Side-chain changes in a nanobody designed against a RelE/ParE family toxin

The target is a type II toxin-antitoxin system RelE/ParE family toxin from Planctomycetia, or possibly one domain of it: MKYEVVLSLEAVEDVLRITITSQAKAEVVKAAKQIQEALCDDPAGAGEHLSEGLYFIDREPLRGFYTIDKDEMTVEIVQVKLV

The starting binder is a 123-residue nanobody: QVQLQESGGGLVQPGGSLRLSCAASGDGFDLYTMGWYRQAPGHQRELVAVKANGGSGFYTESVKGRFTISRDNARKMVYLQMNSLKPEDTAVYYCNAFLLGLLSIDGDGDDYWGQGTQVTVSS

Folding the sequences together gives this model.
């Protein structure tokens, strides 16, 4: 059973801002896709818990912050940063 | 799937302006992030401007302040307003649509590209 992974508008804009300013744009886009793929199967196991239902996962050069809704089988990536 | 068609390219003098248009057809336009890339002869294709639906425009440093990306969701159009054009802006410009962070029913998350429109900035 797989989770649907979505990005908030803020997270989408984070990725776009990082991509367009990066010297390694392909690596940024690849990392964003890898994060989404990693969260489809076992989002609680794939990343690390921070607090109050917030998790993070690293795929160099990105860190994605996300929440899990087990009832809807959805993951929402709410912020993305460089690591 | 989305199909894209660019128009509005041409020959312009340095300092001039052009407005590129990209007509999108197909389903799901509102879900896509839209972008403009360019490719000059002998160079790799580079991202110029990008905008998510409802979001801000982001620009590569060499065009910031001179280029503006916009979209009209009702007409499924994307625009690139190019002001203060320089010879270095000479390239084929491509409209691009990609899905970031949303799974489609068909599972298709690939990029979609137009055929390109030539912009030539020459004295």

The site is mostly helical. It combines hydrophobic target residues, including Val12, Leu16, Ile20 and Val29, with polar and charged ones, including Glu13, Arg17, Lys25, Lys33, Gln36 and Glu37. The binder approaches with its variable loops (CDRs) and part of its framework. Numbering runs sequentially along each chain and follows no antibody scheme. Every structure and outcome here is computed, with no measurement behind it. Each candidate is built from, and compared with, the best design so far, called the working design.

The first candidate is Ser56Arg in CDR2, where the serine's backbone hydrogen-bonds to target Glu13. When you put this change into the binder, predicted affinity rises. Arginine keeps the backbone bond and adds a salt bridge to the same glutamate. That charge pairing probably outweighs the loss of two CDR3 contacts, from Gly101 to target Leu7 and from Leu102 to target Val6. Arg56 joins the working design.

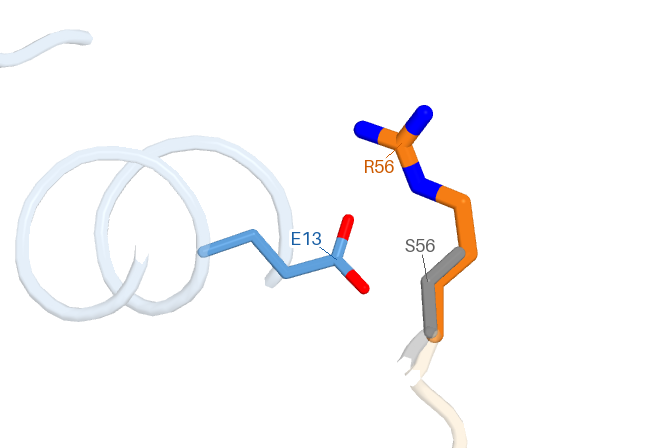
Ser56Arg beside target Glu13, with the old side chain in gray, the new one in orange and the target residue in blue. The close-ups each come from a single predicted structure, whose polar contacts are dashed; the description keeps to bonds found in a majority of the models.

Next door, Gly57Ala replaces a glycine that has no lasting contact with the target. The prediction is a loss in affinity. Alanine finds no partner either, and although binder Arg56 gains packing against target Glu13, the contacts do not explain the loss. Gly57 stays.

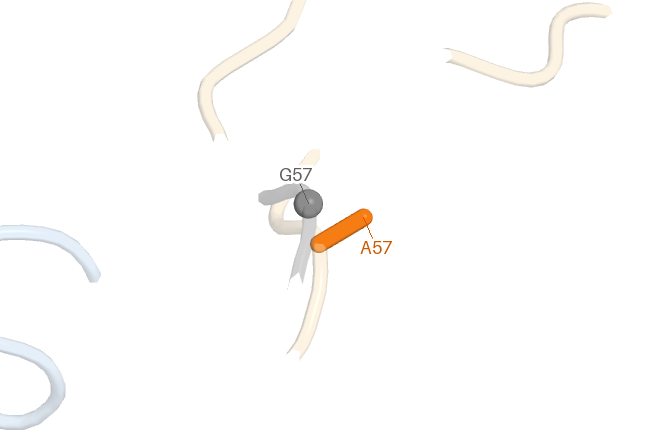
Gly57Ala, with no target residue near enough to draw.

Gly55Ala and Gly101Leu come together. The CDR2 glycine grazes target Leu9 and Glu13, and the CDR3 glycine grazes target Gln36. With both changes in place, the binder is predicted to far outperform the working design, and both are kept. Ala55 packs against target Glu13, while Leu101 only brushes target Leu7, Lys33 and Gln36. The whole binder also shifts, bringing its Tyr37, Val50 and Arg56 against target Lys25, Ile20 and Glu13, respectively. The new seating may account for the gain, but neither change can take the credit alone.

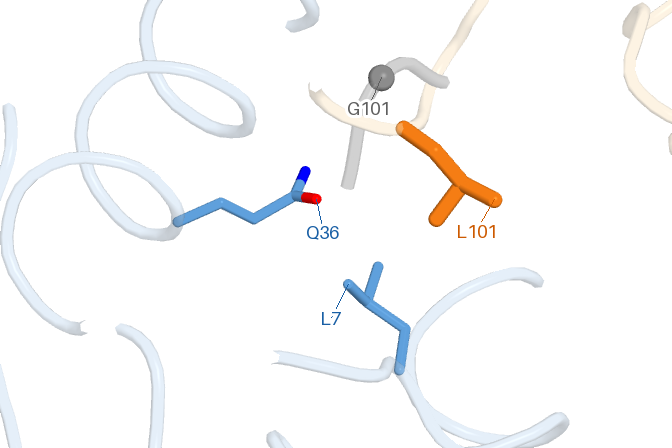
Gly101Leu with target Leu7 and Gln36.

Phe98Val shrinks a CDR3 side chain that now rests against target Lys25 and Val29. When you make this change, predicted affinity falls sharply. Valine holds no steady contact, and packing elsewhere rearranges, with binder Leu102 letting go of target Gln36 and Glu37. Valine is probably too short to cover the surface the ring did. Phe98 stays.

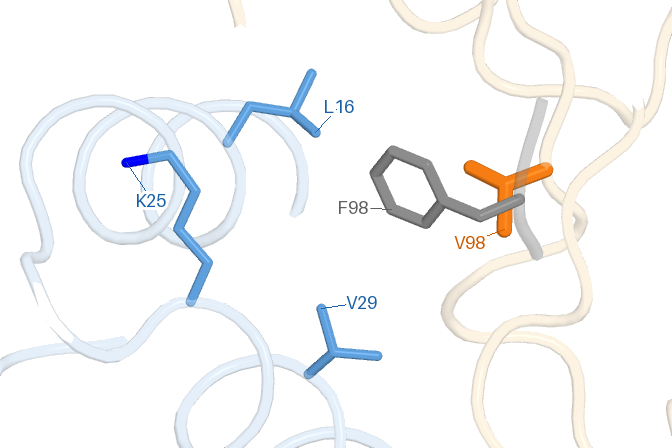
Phe98Val with target Leu16, Lys25 and Val29.

Gly54Ile puts a branched side chain where CDR2 skims target Leu9. The computed result is a large loss in affinity. No reliable binding arrangement emerges, so there are no new contacts to read. The loop may need glycine's small size or flexibility, and the working design keeps it.

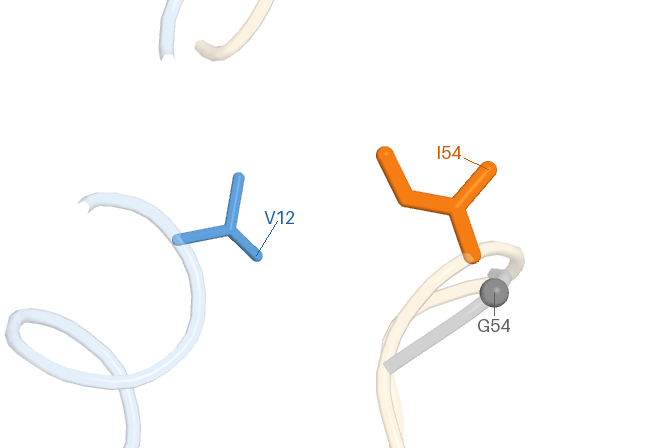
Gly54Ile with target Val12.

Lys51Phe and Leu101Ile alter two residues in light contact, the first with target Leu16 and the second with target Leu7, Lys33 and Gln36. With the pair in place, the binder is predicted to fall far short of the working design. Its placement on the target becomes uncertain, and the effects of the two changes cannot be separated. Neither is kept.

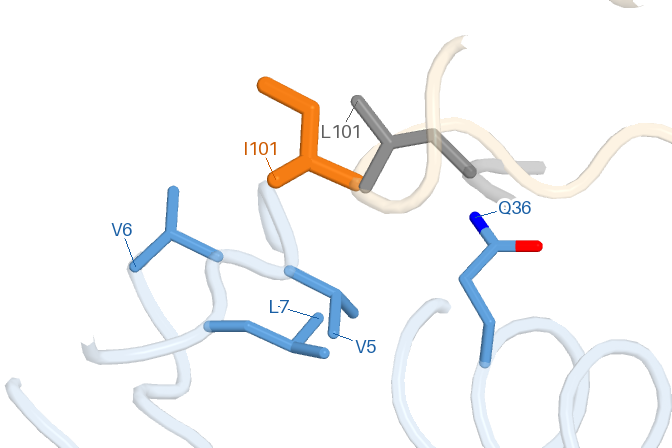
Leu101Ile with target Val5, Val6, Leu7 and Gln36.

The next candidate combines Tyr59Phe and Leu99Ile. The tyrosine brushes target Ile20, and the leucine's backbone hydrogen-bonds to target Lys33. When you put both changes in, predicted affinity falls. Both contacts survive, and binder Leu101 even settles against target Leu7, so the contacts offer no explanation. The pair is set aside.

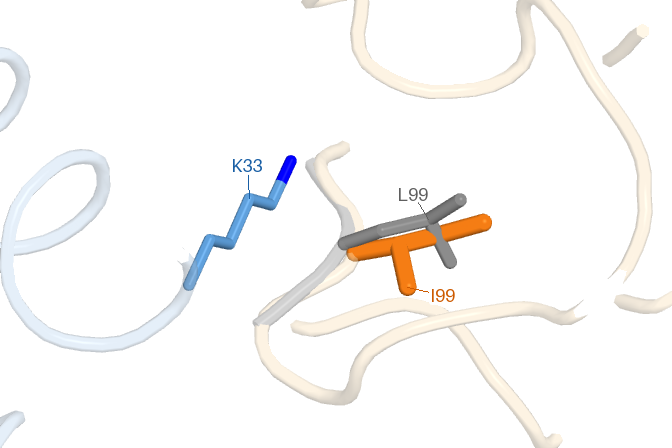
Leu99Ile with target Lys33.

Tyr59Ser and Phe98Tyr remove the ring near target Ile20 and add a hydroxyl to the ring lying on target Lys25 and Val29. This variant shows a large predicted loss in affinity and is dropped. The binder has no dependable position on the target. Burying the new hydroxyl could be costly, but so could losing the ring at position 59.

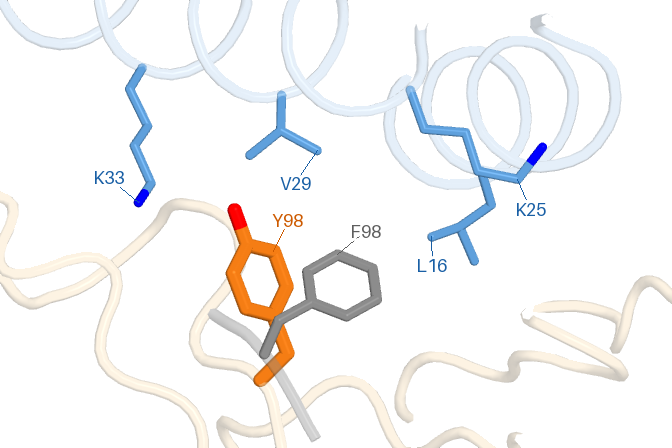
Phe98Tyr with target Leu16, Lys25, Val29 and Lys33.

Leu102Ala trims a CDR3 residue that packs against target Gln36 and Glu37 and makes a backbone hydrogen bond to that glutamine. With alanine in place, the binder is predicted to outperform the working design. All those contacts remain, and packing against target Lys33 is added. A small side chain probably lets the loop lie closer to this polar stretch of helix. Ala102 is carried forward.

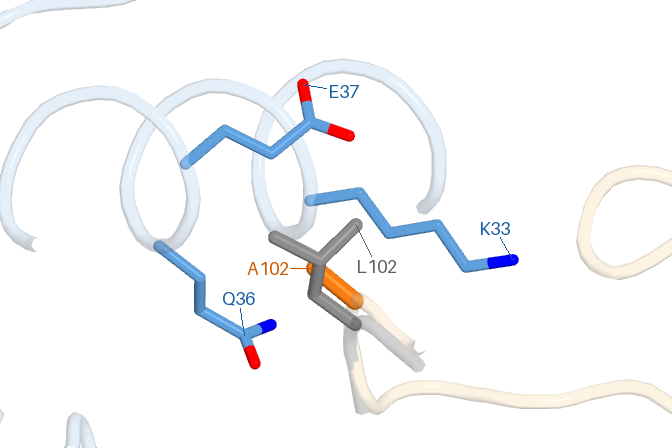
Leu102Ala with target Lys33, Gln36 and Glu37.

Ala52Gln lengthens a CDR2 residue that just reaches target Val12 and Leu16. When you put it into the binder, predicted affinity falls steeply. Glutamine packs against target Val12, but binder Leu100 loses its backbone hydrogen bond to target Gln36. A longer, polar side chain probably fits this hydrophobic patch poorly and may nudge CDR3 aside. Ala52 stays.

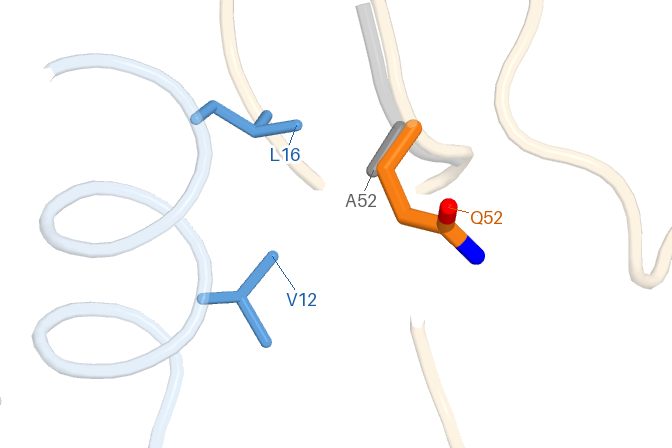
Ala52Gln with target Val12 and Leu16.

Arg56Asn replaces the arginine that meets target Glu13 through a backbone bond, packing and a salt bridge, while sitting near the like charge of target Arg17. The prediction is a large loss in affinity. Asparagine keeps the backbone bond and packing but trades the salt bridge for a hydrogen bond. Binder Leu99 also loses its bond to target Lys33, and Ala102 its packing there. The positive charge seems worth any nearby repulsion, and Arg56 stays.

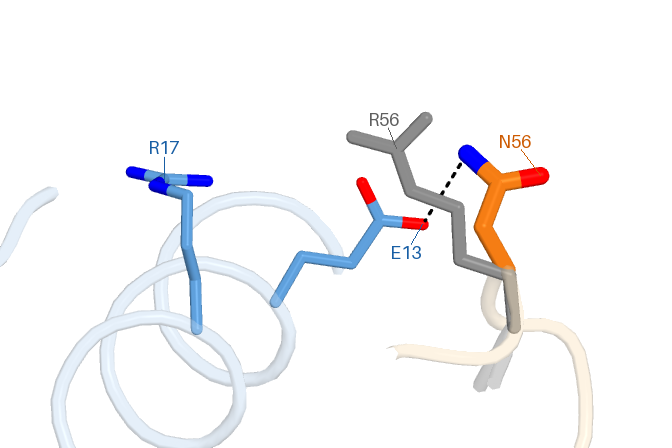
Arg56Asn with target Glu13 and Arg17.

Phe98Trp enlarges the ring that lies against target Lys25 and Val29. With tryptophan in place, the binder is predicted to underperform the working design. The new ring touches the same partners, so contacts alone do not say why, though its bulk may fit less well. Phenylalanine is retained.

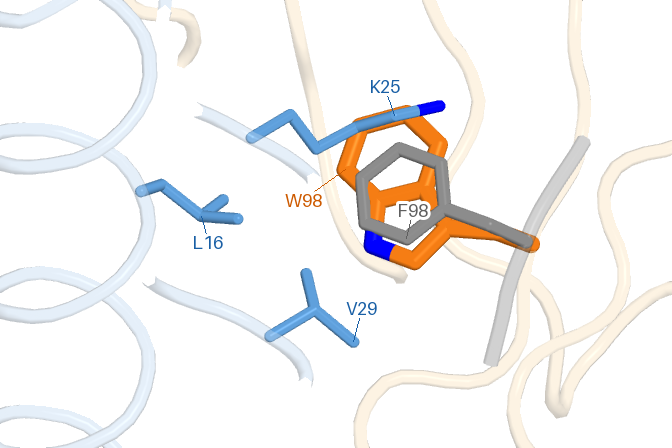
Phe98Trp with target Leu16, Lys25 and Val29.

Ala55Thr and Phe98Leu change the alanine resting on target Glu13 and the ring on target Lys25 and Val29. When you make both changes, predicted affinity falls sharply. Threonine spreads across target Leu9, Val12, Glu13 and Leu16, while leucine keeps only Val29. Backbone hydrogen bonds from binder Leu47 to target Gln23 and from binder Ala102 to target Gln36 disappear. Crowding at 55, lost coverage at 98 or both could be responsible. Neither change is kept.

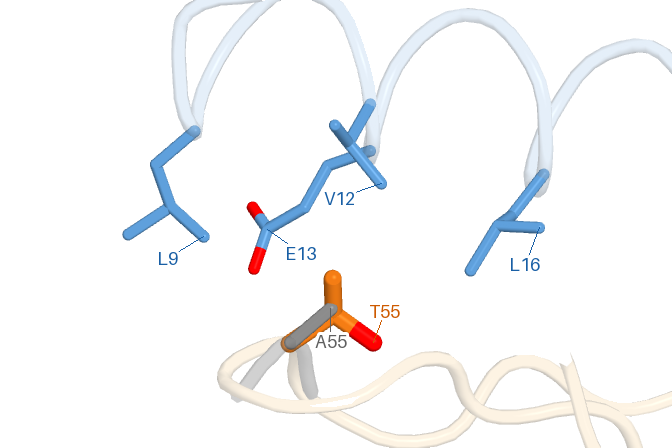
Ala55Thr with target Leu9, Val12, Glu13 and Leu16.

Phe58Leu replaces a CDR2 ring spanning target Glu13, Leu16 and Arg17. This variant shows a large computed loss in affinity. No trustworthy complex is predicted, which suggests that the broad, flat ring helps seat the binder on this helix. Phe58 stays.

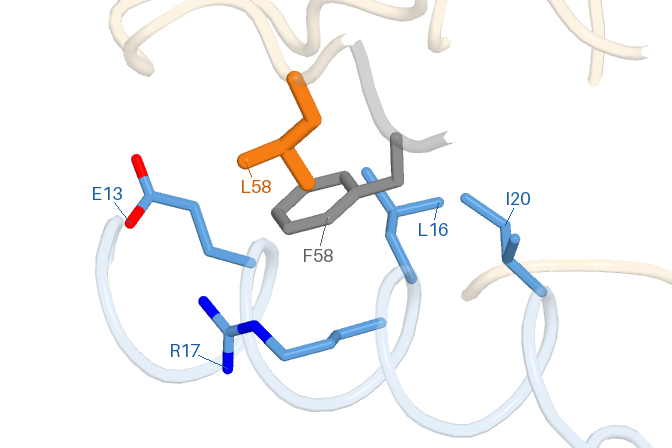
Phe58Leu with target Glu13, Leu16, Arg17 and Ile20.

Arg56Ser restores the starting residue in place of the arginine paired with target Glu13. With serine back, the binder is predicted to do far worse than the working design. It no longer settles into a clear position. Like asparagine, serine cannot form the salt bridge, which again points to the charge. Arg56 remains.

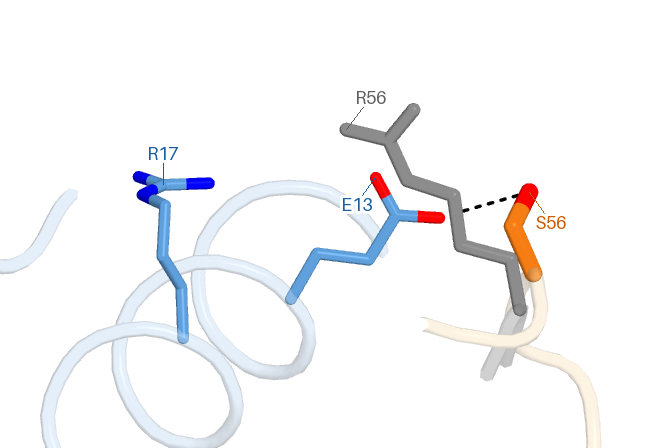
Arg56Ser with target Glu13 and Arg17.

Leu99Ser and Leu103Lys make two CDR3 leucines polar. The first bonds to target Lys33 through its backbone, and the second has no steady partner. When you put both changes in, predicted affinity rises. Ser99 only grazes target Val29 and Lys33, and Lys103 has no lasting contact, but binder Asn96 gains a hydrogen bond to target Lys25. The benefit may be indirect, through the loop's shape, and cannot be assigned to either change. Both join the working design.

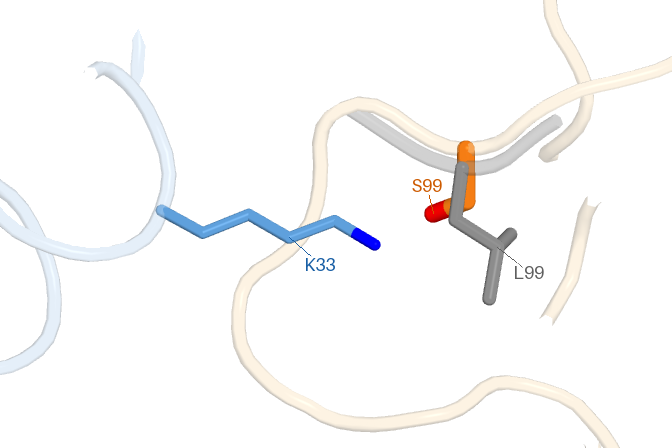
Leu99Ser with target Lys33.

Asn53Ser changes a CDR2 residue with no stable target contact. The prediction is essentially no change in affinity. Serine makes no steady contact either, as might be expected of a swap between small polar residues that do not engage the target. Asn53 stays.

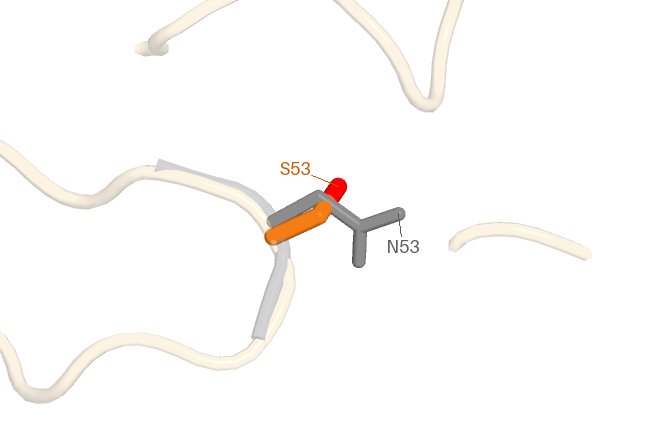
Asn53Ser, with no target residue near enough to draw.

The best design overall carries Gly55Ala, Ser56Arg, Leu99Ser, Gly101Leu, Leu102Ala and Leu103Lys. It is predicted to bind far better than the start, with a confidently modelled interface: QVQLQESGGGLVQPGGSLRLSCAASGDGFDLYTMGWYRQAPGHQRELVAVKANGARGFYTESVKGRFTISRDNARKMVYLQMNSLKPEDTAVYYCNAFSLLAKSIDGDGDDYWGQGTQVTVSS

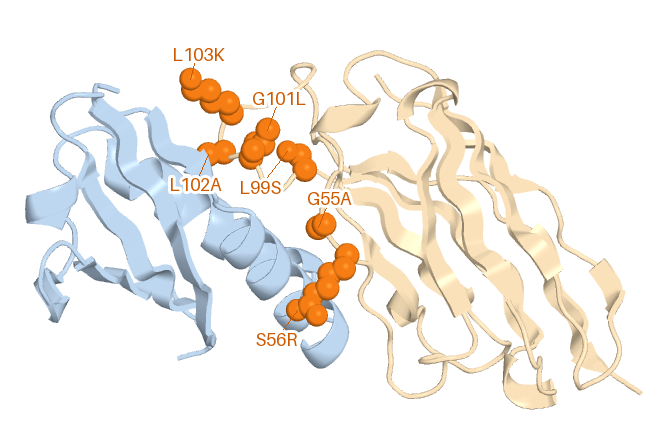
The final complex, with the target in pale blue, the binder in pale orange and the side chains that differ from the start as orange spheres.

Against this target, the predictions favor a positive charge and two aromatic rings. Binder Arg56 pairs with target Glu13, Phe58 covers target Glu13, Leu16 and Arg17, and Phe98 lies on target Lys25 and Val29. Around them, binder Thr33, Leu47, Val50 and Thr60 cover the hydrophobic patch at target Leu16 and Ile20, while binder Asn96 and Asp111 give target Lys25 a hydrogen bond and a salt bridge. Binder Leu100 packs against target Val15 and Val29, and both it and Ala102 hold target Gln36 through their backbones.

The predictions also favor small side chains at binder positions 52, 54, 57 and 102. Ala55 with Leu101, and Ser99 with Lys103, are supported only as pairs. The changes to avoid are neutral residues at 56, leucine in place of the ring at 58, a smaller or larger side chain at 98, and added bulk where CDR2 runs close to the target's helix.